Student: The target is a SET domain-containing protein-lysine N-methyltransferase from Saprospirales, with this sequence: MSLQQAPIFVAYSEVHGKGVFAGRDIEVGEVIEVCPIILFPKDQLADVRKTVLDDYYFDWGEHGEWFAFCMGYGSFYNHSYEPNAEYGMDFDAQTIDFYCIKPIAAGDEILINYNGEADNKEIVWFMK

The starting minibinder is: SIAKMRAVLAENSSKTRDALKKLGLKEGEELLDEAIESADSFDKITRLMGPIIYLIYKATQRAGDSEAQKEYMAIAREALKKAEAAQ

Computed backbone of the complex, before any changes:
């Protein structure tokens, strides 16, 4: 299980609610957090959509058959159209990995673009 | 000066491309080509190099090759640093 305290922490965001922040300078390409997931199949999606969890699942794969809840701090990364991080999916390890795409200074908020134009769902890691 | 930055990246990316080929990271090669040929800002260059370095990390981690990991990630980061200096 990974230790997450040294590079990141949760605090109040100027953008919205709580966010995830850098505990030290983070370099381009550095892995920020490796988040294990809980998978659920499509036939449970309607039940999930009736709960607060409707806002937190990821599509898992390309075929709409599986979905994932991201553990760790994975639910706390806030959105920006000018992100400094992205995520990738490791289907072999069953993790969602957050990694740096723009230098992040210690104390800065780590921000993800969840909306599709710069969408990191196109970065899919298969450990074949 | 983006053209200069792309040219410097191209001149300093042969070892990065060799590493990506050795690791079988075709997607990484495509991202590198985009950074060299099409990036319109230094911000875009970093957004393309980030995934490349991440893919190198993952592939070398799976192979259990910590020496290649250090070497290949440093090579890619150095190429990025040289492109930044051309800004």
């Amino acid at each position: 299980m990974s230790l997450q305290q040294a590079p990141i922490f949760v605090a109040y965001s100027e953008v919205h609610g709580k966010g995830v922040f850098a505990g030290r300078d983070i370099e381009v390409g550095e892995v920020i957090e490796v988040c294990p997931i809980i998978l659920f199949p499509k036939d449970q999606l309607a039940d999930v959509r009736k709960t607060v969890l409707d806002d937190y699942y990821f599509d898992w794969g390309e075929h709409g058959e599986w979905f994932a809840f991201c553990m760790g701090y994975g639910s706390f990364y806030n959105h920006s159209y000018e992100p400094n991080a992205e995520y990738g999916m490791d289907f072999d390890a069953q993790t969602i990995d957050f990694y740096c795409i723009k230098p992040i200074a210690a104390g800065d908020e780590i921000l993800i673009n969840y909306n599709g134009e710069a969408d990191n769902k196109e970065i899919v890691w298969f450990m074949k | 000066s983006i053209a200069k930055m792309r040219a410097v990246l191209a001149e300093n990316s042969s070892k990065t491309r060799d590493a990506l080929k050795k690791l079988g990271l075709k997607e990484g090669e495509e991202l590198l080509d985009e950074a060299i040929e099409s990036a319109d800002s230094f911000d875009k260059i970093t957004r393309l190099m980030g995934p490349i370095i991440y893919l190198i990390y993952k592939a070398t981690q799976r192979a259990g090759d910590s020496e290649a990991q250090k070497e290949y990630m440093a090579i890619a980061r150095e190429a990025l640093k040289k492109a930044e200096a051309a800004q």

Tutor: All structures and outcomes here are a model's predictions, plausible but unconfirmed by measurement.

Student: For the first round, true or false: Q61R would cost the binder some binding.

Tutor: False; predicted binding is retained, and the start remains the reference. Q61, on the binder's third helix, has no steady contact, while arginine forms salt bridges with the target's D90 and D97. The pose shifts, however, and other contacts are both gained and lost, which may cancel the benefit.

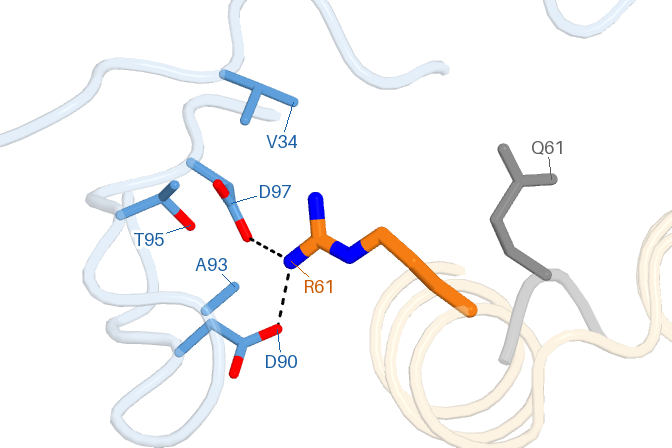
Q61R near target D90 and D97, with the old side chain gray, the new one orange and target residues blue. Throughout, dashed lines are the polar contacts of just the one model drawn; some don't hold up in repeat predictions, and the text doesn't count them.

Student: What would you expect from I53L with L55K?

Tutor: Expect roughly unchanged binding, so the reference stays. Both sit on helix 3. Leucine, another branched hydrophobe, keeps isoleucine's packing against target V28 and G29. Lysine gives up L55's contact with target W125, suggesting that contact is dispensable.

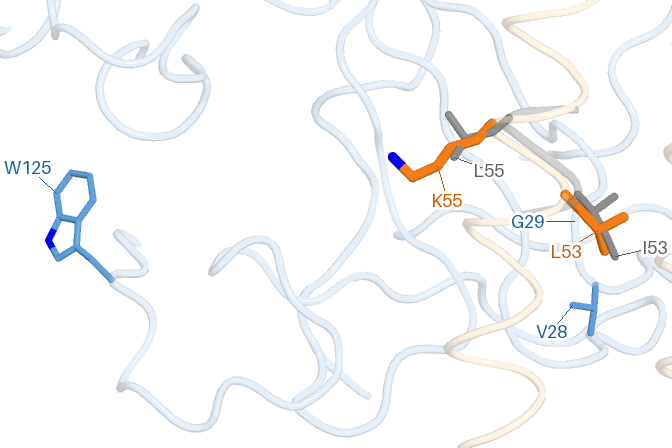
I53L and L55K with target V28, G29 and W125.

Student: Would the D43M variant outcompete the reference?

Tutor: Plausibly not; they look evenly matched, and we keep the reference. D43 on helix 3 pairs with the target's K102, which neutral methionine only grazes. That salt bridge seems to contribute little.

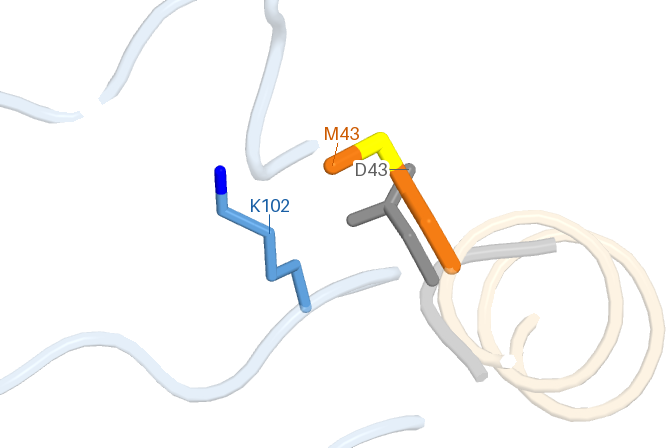
D43M beside target K102.

Student: Does R47W with R62V lose or gain affinity?

Tutor: It loses a great deal of predicted affinity and is dropped. On helix 3, R47 lies against target P83 and I101, and R62 against M127. With both long, charged side chains replaced by hydrophobic ones, the model cannot place the binder reliably, and neither mutation can be singled out.

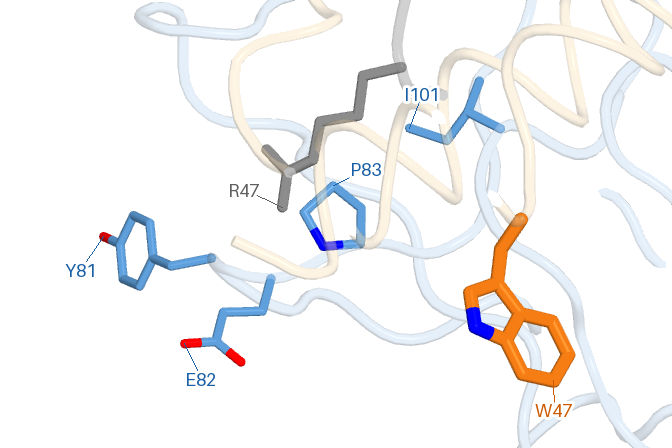
R47W laid onto the earlier design's pose, with target Y81, E82, P83 and I101.

Student: How's binding affected by P51K?

Tutor: Positively, in the model, and this becomes the reference. P51 touches target Y99 and I123; lysine keeps only Y99. The pose shifts, and binder R47 moves away from the like-charged target K102 into a salt bridge with E86. That better pairing may explain the gain, as may removing a proline, which disrupts backbone hydrogen bonding, from within helix 3.

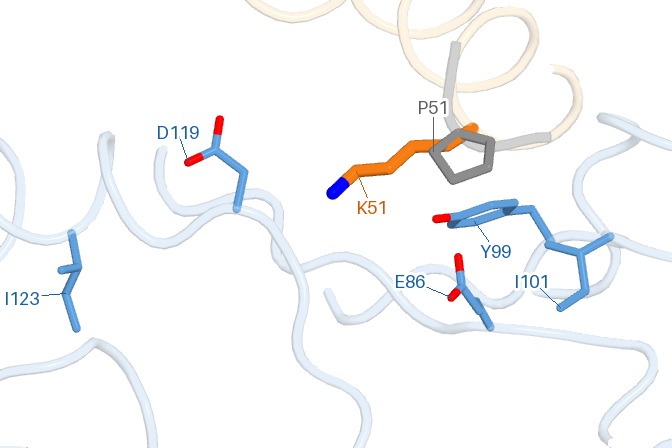
P51K with target E86, Y99 and I123.

Student: True or false: I53E with Y54N would cost some binding.

Tutor: True, predicted binding falls sharply, and the pair is rejected. In the reference, I53 rests on target G29, while Y54 lies against V31, D97 and Y99 and hydrogen-bonds to D97. The variant has no dependable pose. Asparagine lacks the ring's reach and surface, a likely problem, though the glutamate could contribute too.

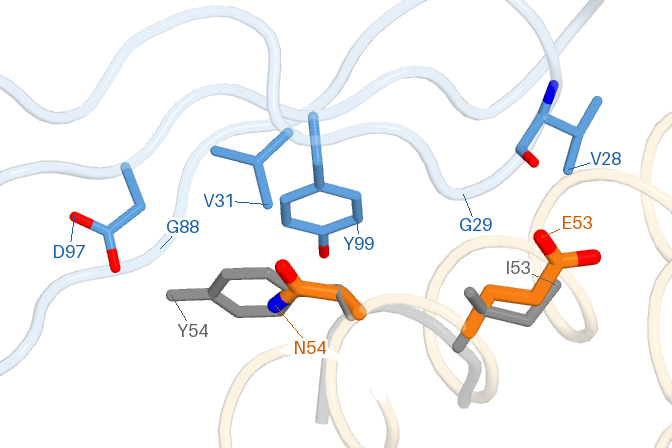
I53E and Y54N with target G29, V31, D97 and Y99.

Student: What would you expect if S66D were applied?

Tutor: Expect weaker binding, likely, so serine stays. S66, on helix 4, has no lasting target contact, and aspartate merely brushes the target's M1. The contacts don't explain this loss.

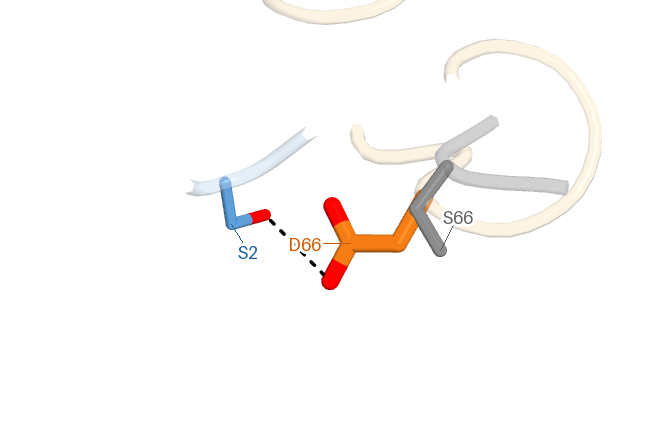
S66D near target S2.

Student: Would G50L with Y54E outcompete the reference?

Tutor: No, it is predicted to lose badly and is set aside. G50 on helix 3 sits close to target V28, G29, Y99 and C100, where leucine may not fit. Glutamate removes Y54's ring and would bring negative charge toward target D97. Either could explain why no convincing pose emerges.

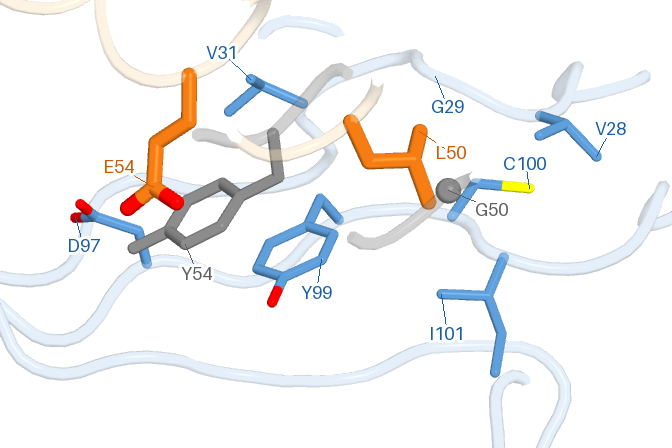
G50L and Y54E with target V28, G29, D97, Y99 and C100.

Student: Does M5Q with T46S lose or gain affinity?

Tutor: It gains predicted affinity and becomes the reference. Position 5, on helix 1, has no steady target contact either way. On helix 3, T46 leans on target V28, whereas the smaller serine hydrogen-bonds to the backbone of I101, and binder I53 picks up V28. That makes serine the likelier cause, but the mutations are not tested separately.

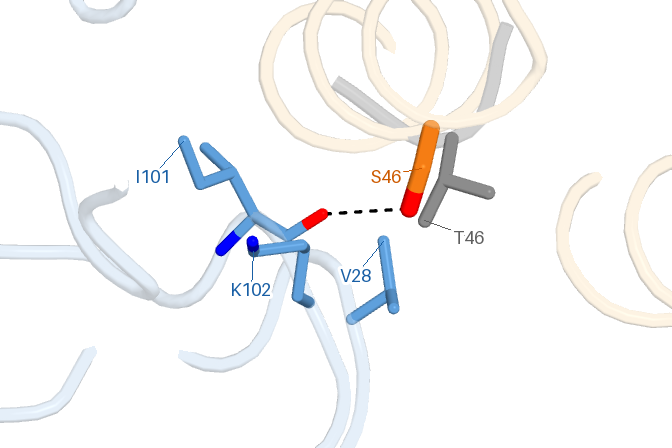
T46S with target V28, I101 and K102.

Student: How's binding affected by K51R?

Tutor: It isn't, really, according to the model, so lysine stays. Both long, positive side chains rest on target Y99. Arginine adds a hydrogen bond to it, without evident benefit.

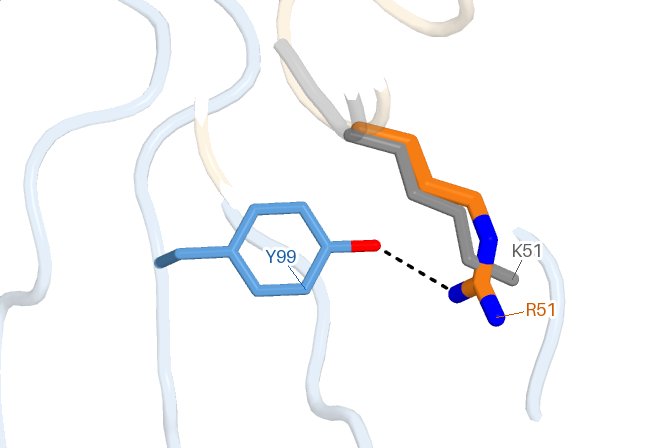
K51R against target Y99.

Student: True or false: R47N would cost some binding.

Tutor: True, the predicted loss is large, and arginine stays. R47 stretches across target E86, I101 and A118 and forms a salt bridge with E86. Short, neutral asparagine keeps only I101, so lost reach, lost charge or both may be responsible.

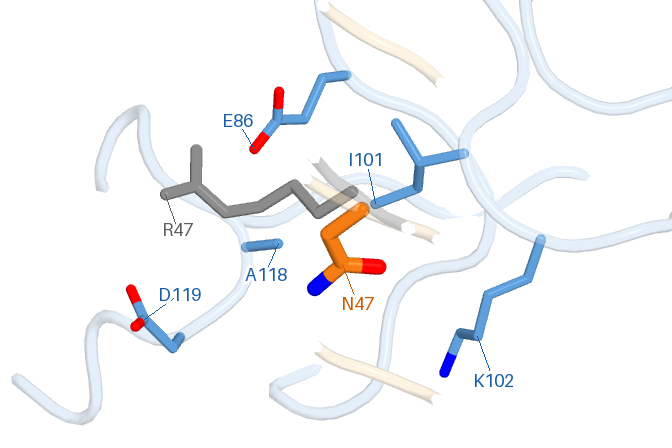
R47N with target E86, I101 and A118.

Student: What would you expect from I53M with Q61R?

Tutor: Expect stronger binding, probably; this is the new reference. Methionine covers target V28 and G29 as isoleucine does. R61 reaches the patch around target D90 and D97, which Q61 misses, but only lightly. Nearby, binder K58 trades salt bridges with those aspartates for a hydrogen bond to the backbone of M89, Y54 gains contact with target G88, and R62 pairs with target D92. This rearrangement may be what helps. Q61R alone is neutral on the starting design, and neither mutation can take sole credit here.

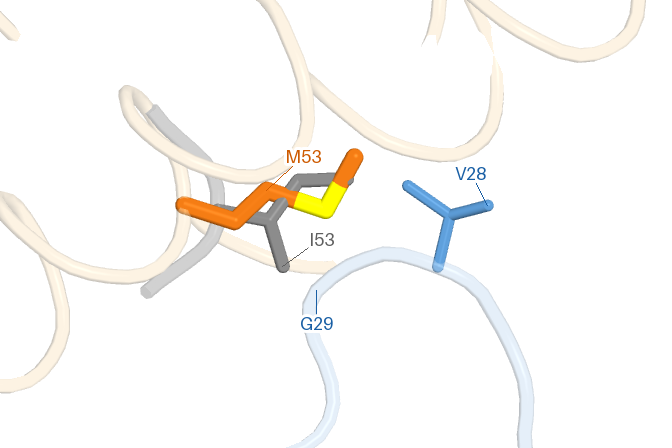
I53M against target V28 and G29.

Student: Would Y57D with K81W outcompete the reference?

Tutor: No, plausibly it would lose by a wide margin, so neither is kept. Y57 on helix 3 covers the target's hydrophobic V31, which aspartate hardly reaches. K81 on helix 4 forms a salt bridge with target E27, which tryptophan cannot. The binder's new contacts with G88 and M89 also vanish. Either mutation could drive the loss.

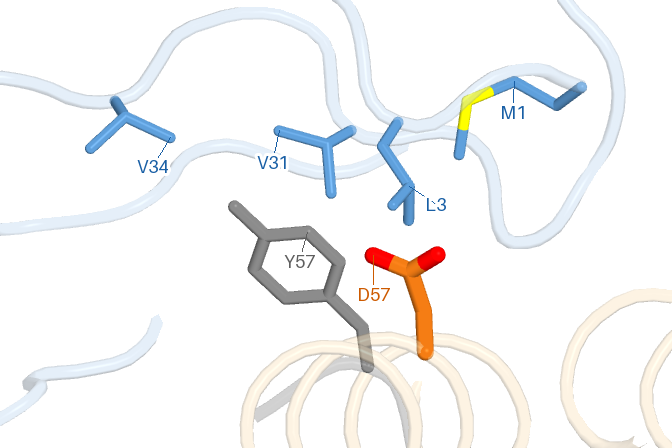
Y57D with target L3, V31 and V34.

Student: Does G50K lose or gain affinity?

Tutor: It loses heavily in predicted affinity, and glycine stays. G50 lets the helix approach target V28, G29, Y99 and C100, while lysine leaves the model without a trustworthy pose. There is probably no room for a large side chain, which also fits the G50L result.

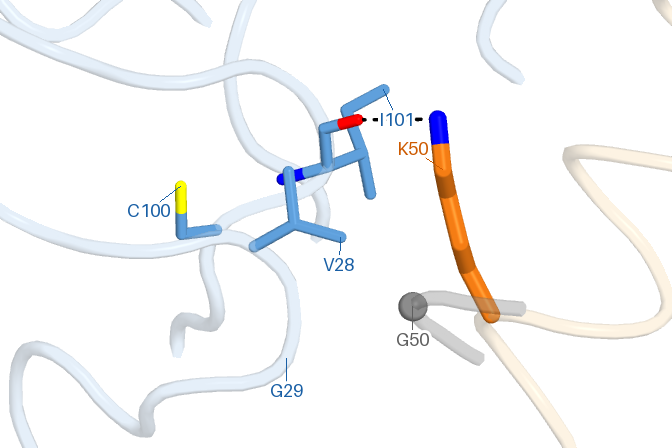
G50K with target V28, G29, C100 and I101.

Student: How's binding affected by R47M with M53D?

Tutor: Hardly at all, as modelled, and the reference stands. M47 loses arginine's salt bridges with target E86 and E117 but still lies against I101 and A118. D53 keeps target G29 and loses V28. Set beside R47N, this suggests that length and packing matter more than charge at 47, though the paired mutations could offset each other. Tolerance of an acid at 53 also points toward Y54N as the earlier problem.

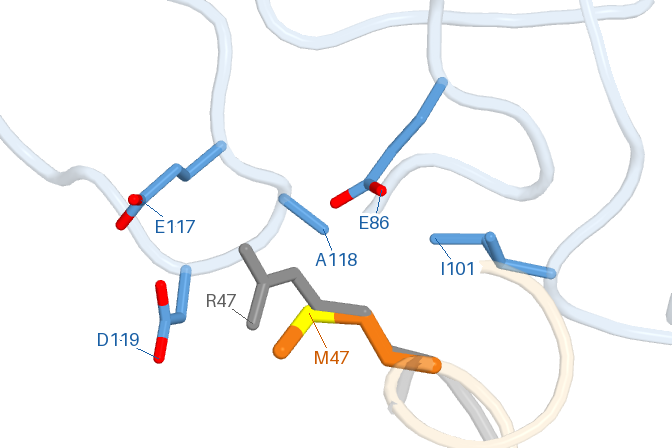
R47M with target E86, I101, E117 and A118.

Student: True or false: R77V would cost some binding.

Tutor: True, predicted binding weakens, and arginine stays. From helix 4, R77 lies along target E27, forms a salt bridge with it and hydrogen-bonds to the backbone of V28. Valine is too short and nonpolar for these contacts, and binder M53 also loses its touch on V28.

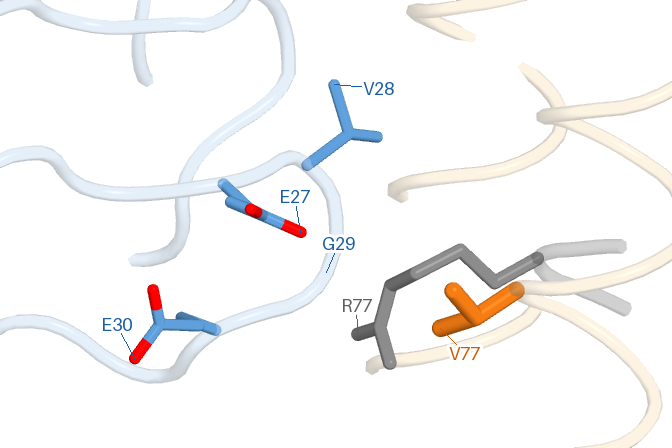
R77V with target E27, V28, G29 and E30.

Student: Which design is best overall?

Tutor: The reference from round twelve, carrying M5Q, T46S, P51K, I53M and Q61R. It is predicted to bind far better than the start, with a confidently modelled interface: SIAKQRAVLAENSSKTRDALKKLGLKEGEELLDEAIESADSFDKISRLMGKIMYLIYKATRRAGDSEAQKEYMAIAREALKKAEAAQ

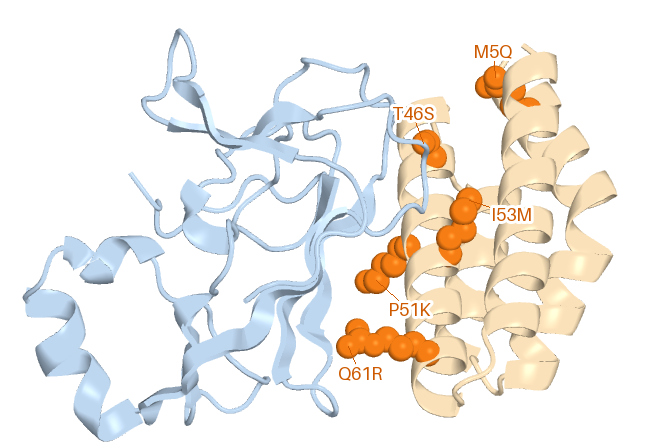
The whole final complex, with the target pale blue, the binder pale orange and side chains that differ from the start as orange spheres.

Student: So what does this target want from a binder?

Tutor: The predictions favor helix 3 lying close against the target's strands and neighboring loops. That calls for glycine at binder position 50 and a long side chain at 47, arginine or perhaps methionine, reaching target I101 and A118. Lysine or arginine suits 51, against target Y99. Tyrosines appear valuable at 54, against target D97 and Y99, and at 57, over V31, although both are only changed alongside other mutations. Serine at 46 offers a hydrogen bond to the target's backbone.

On helix 4, the model favors arginine at 77, and possibly lysine at 81, facing target E27. Positions 43, 53 and 55 look forgiving, and an added salt bridge or hydrogen bond is not automatically a gain. The predictions argue against bulk at 50, proline at 51, aspartate at 66, short side chains at 47 and 77, and probably the loss of either tyrosine.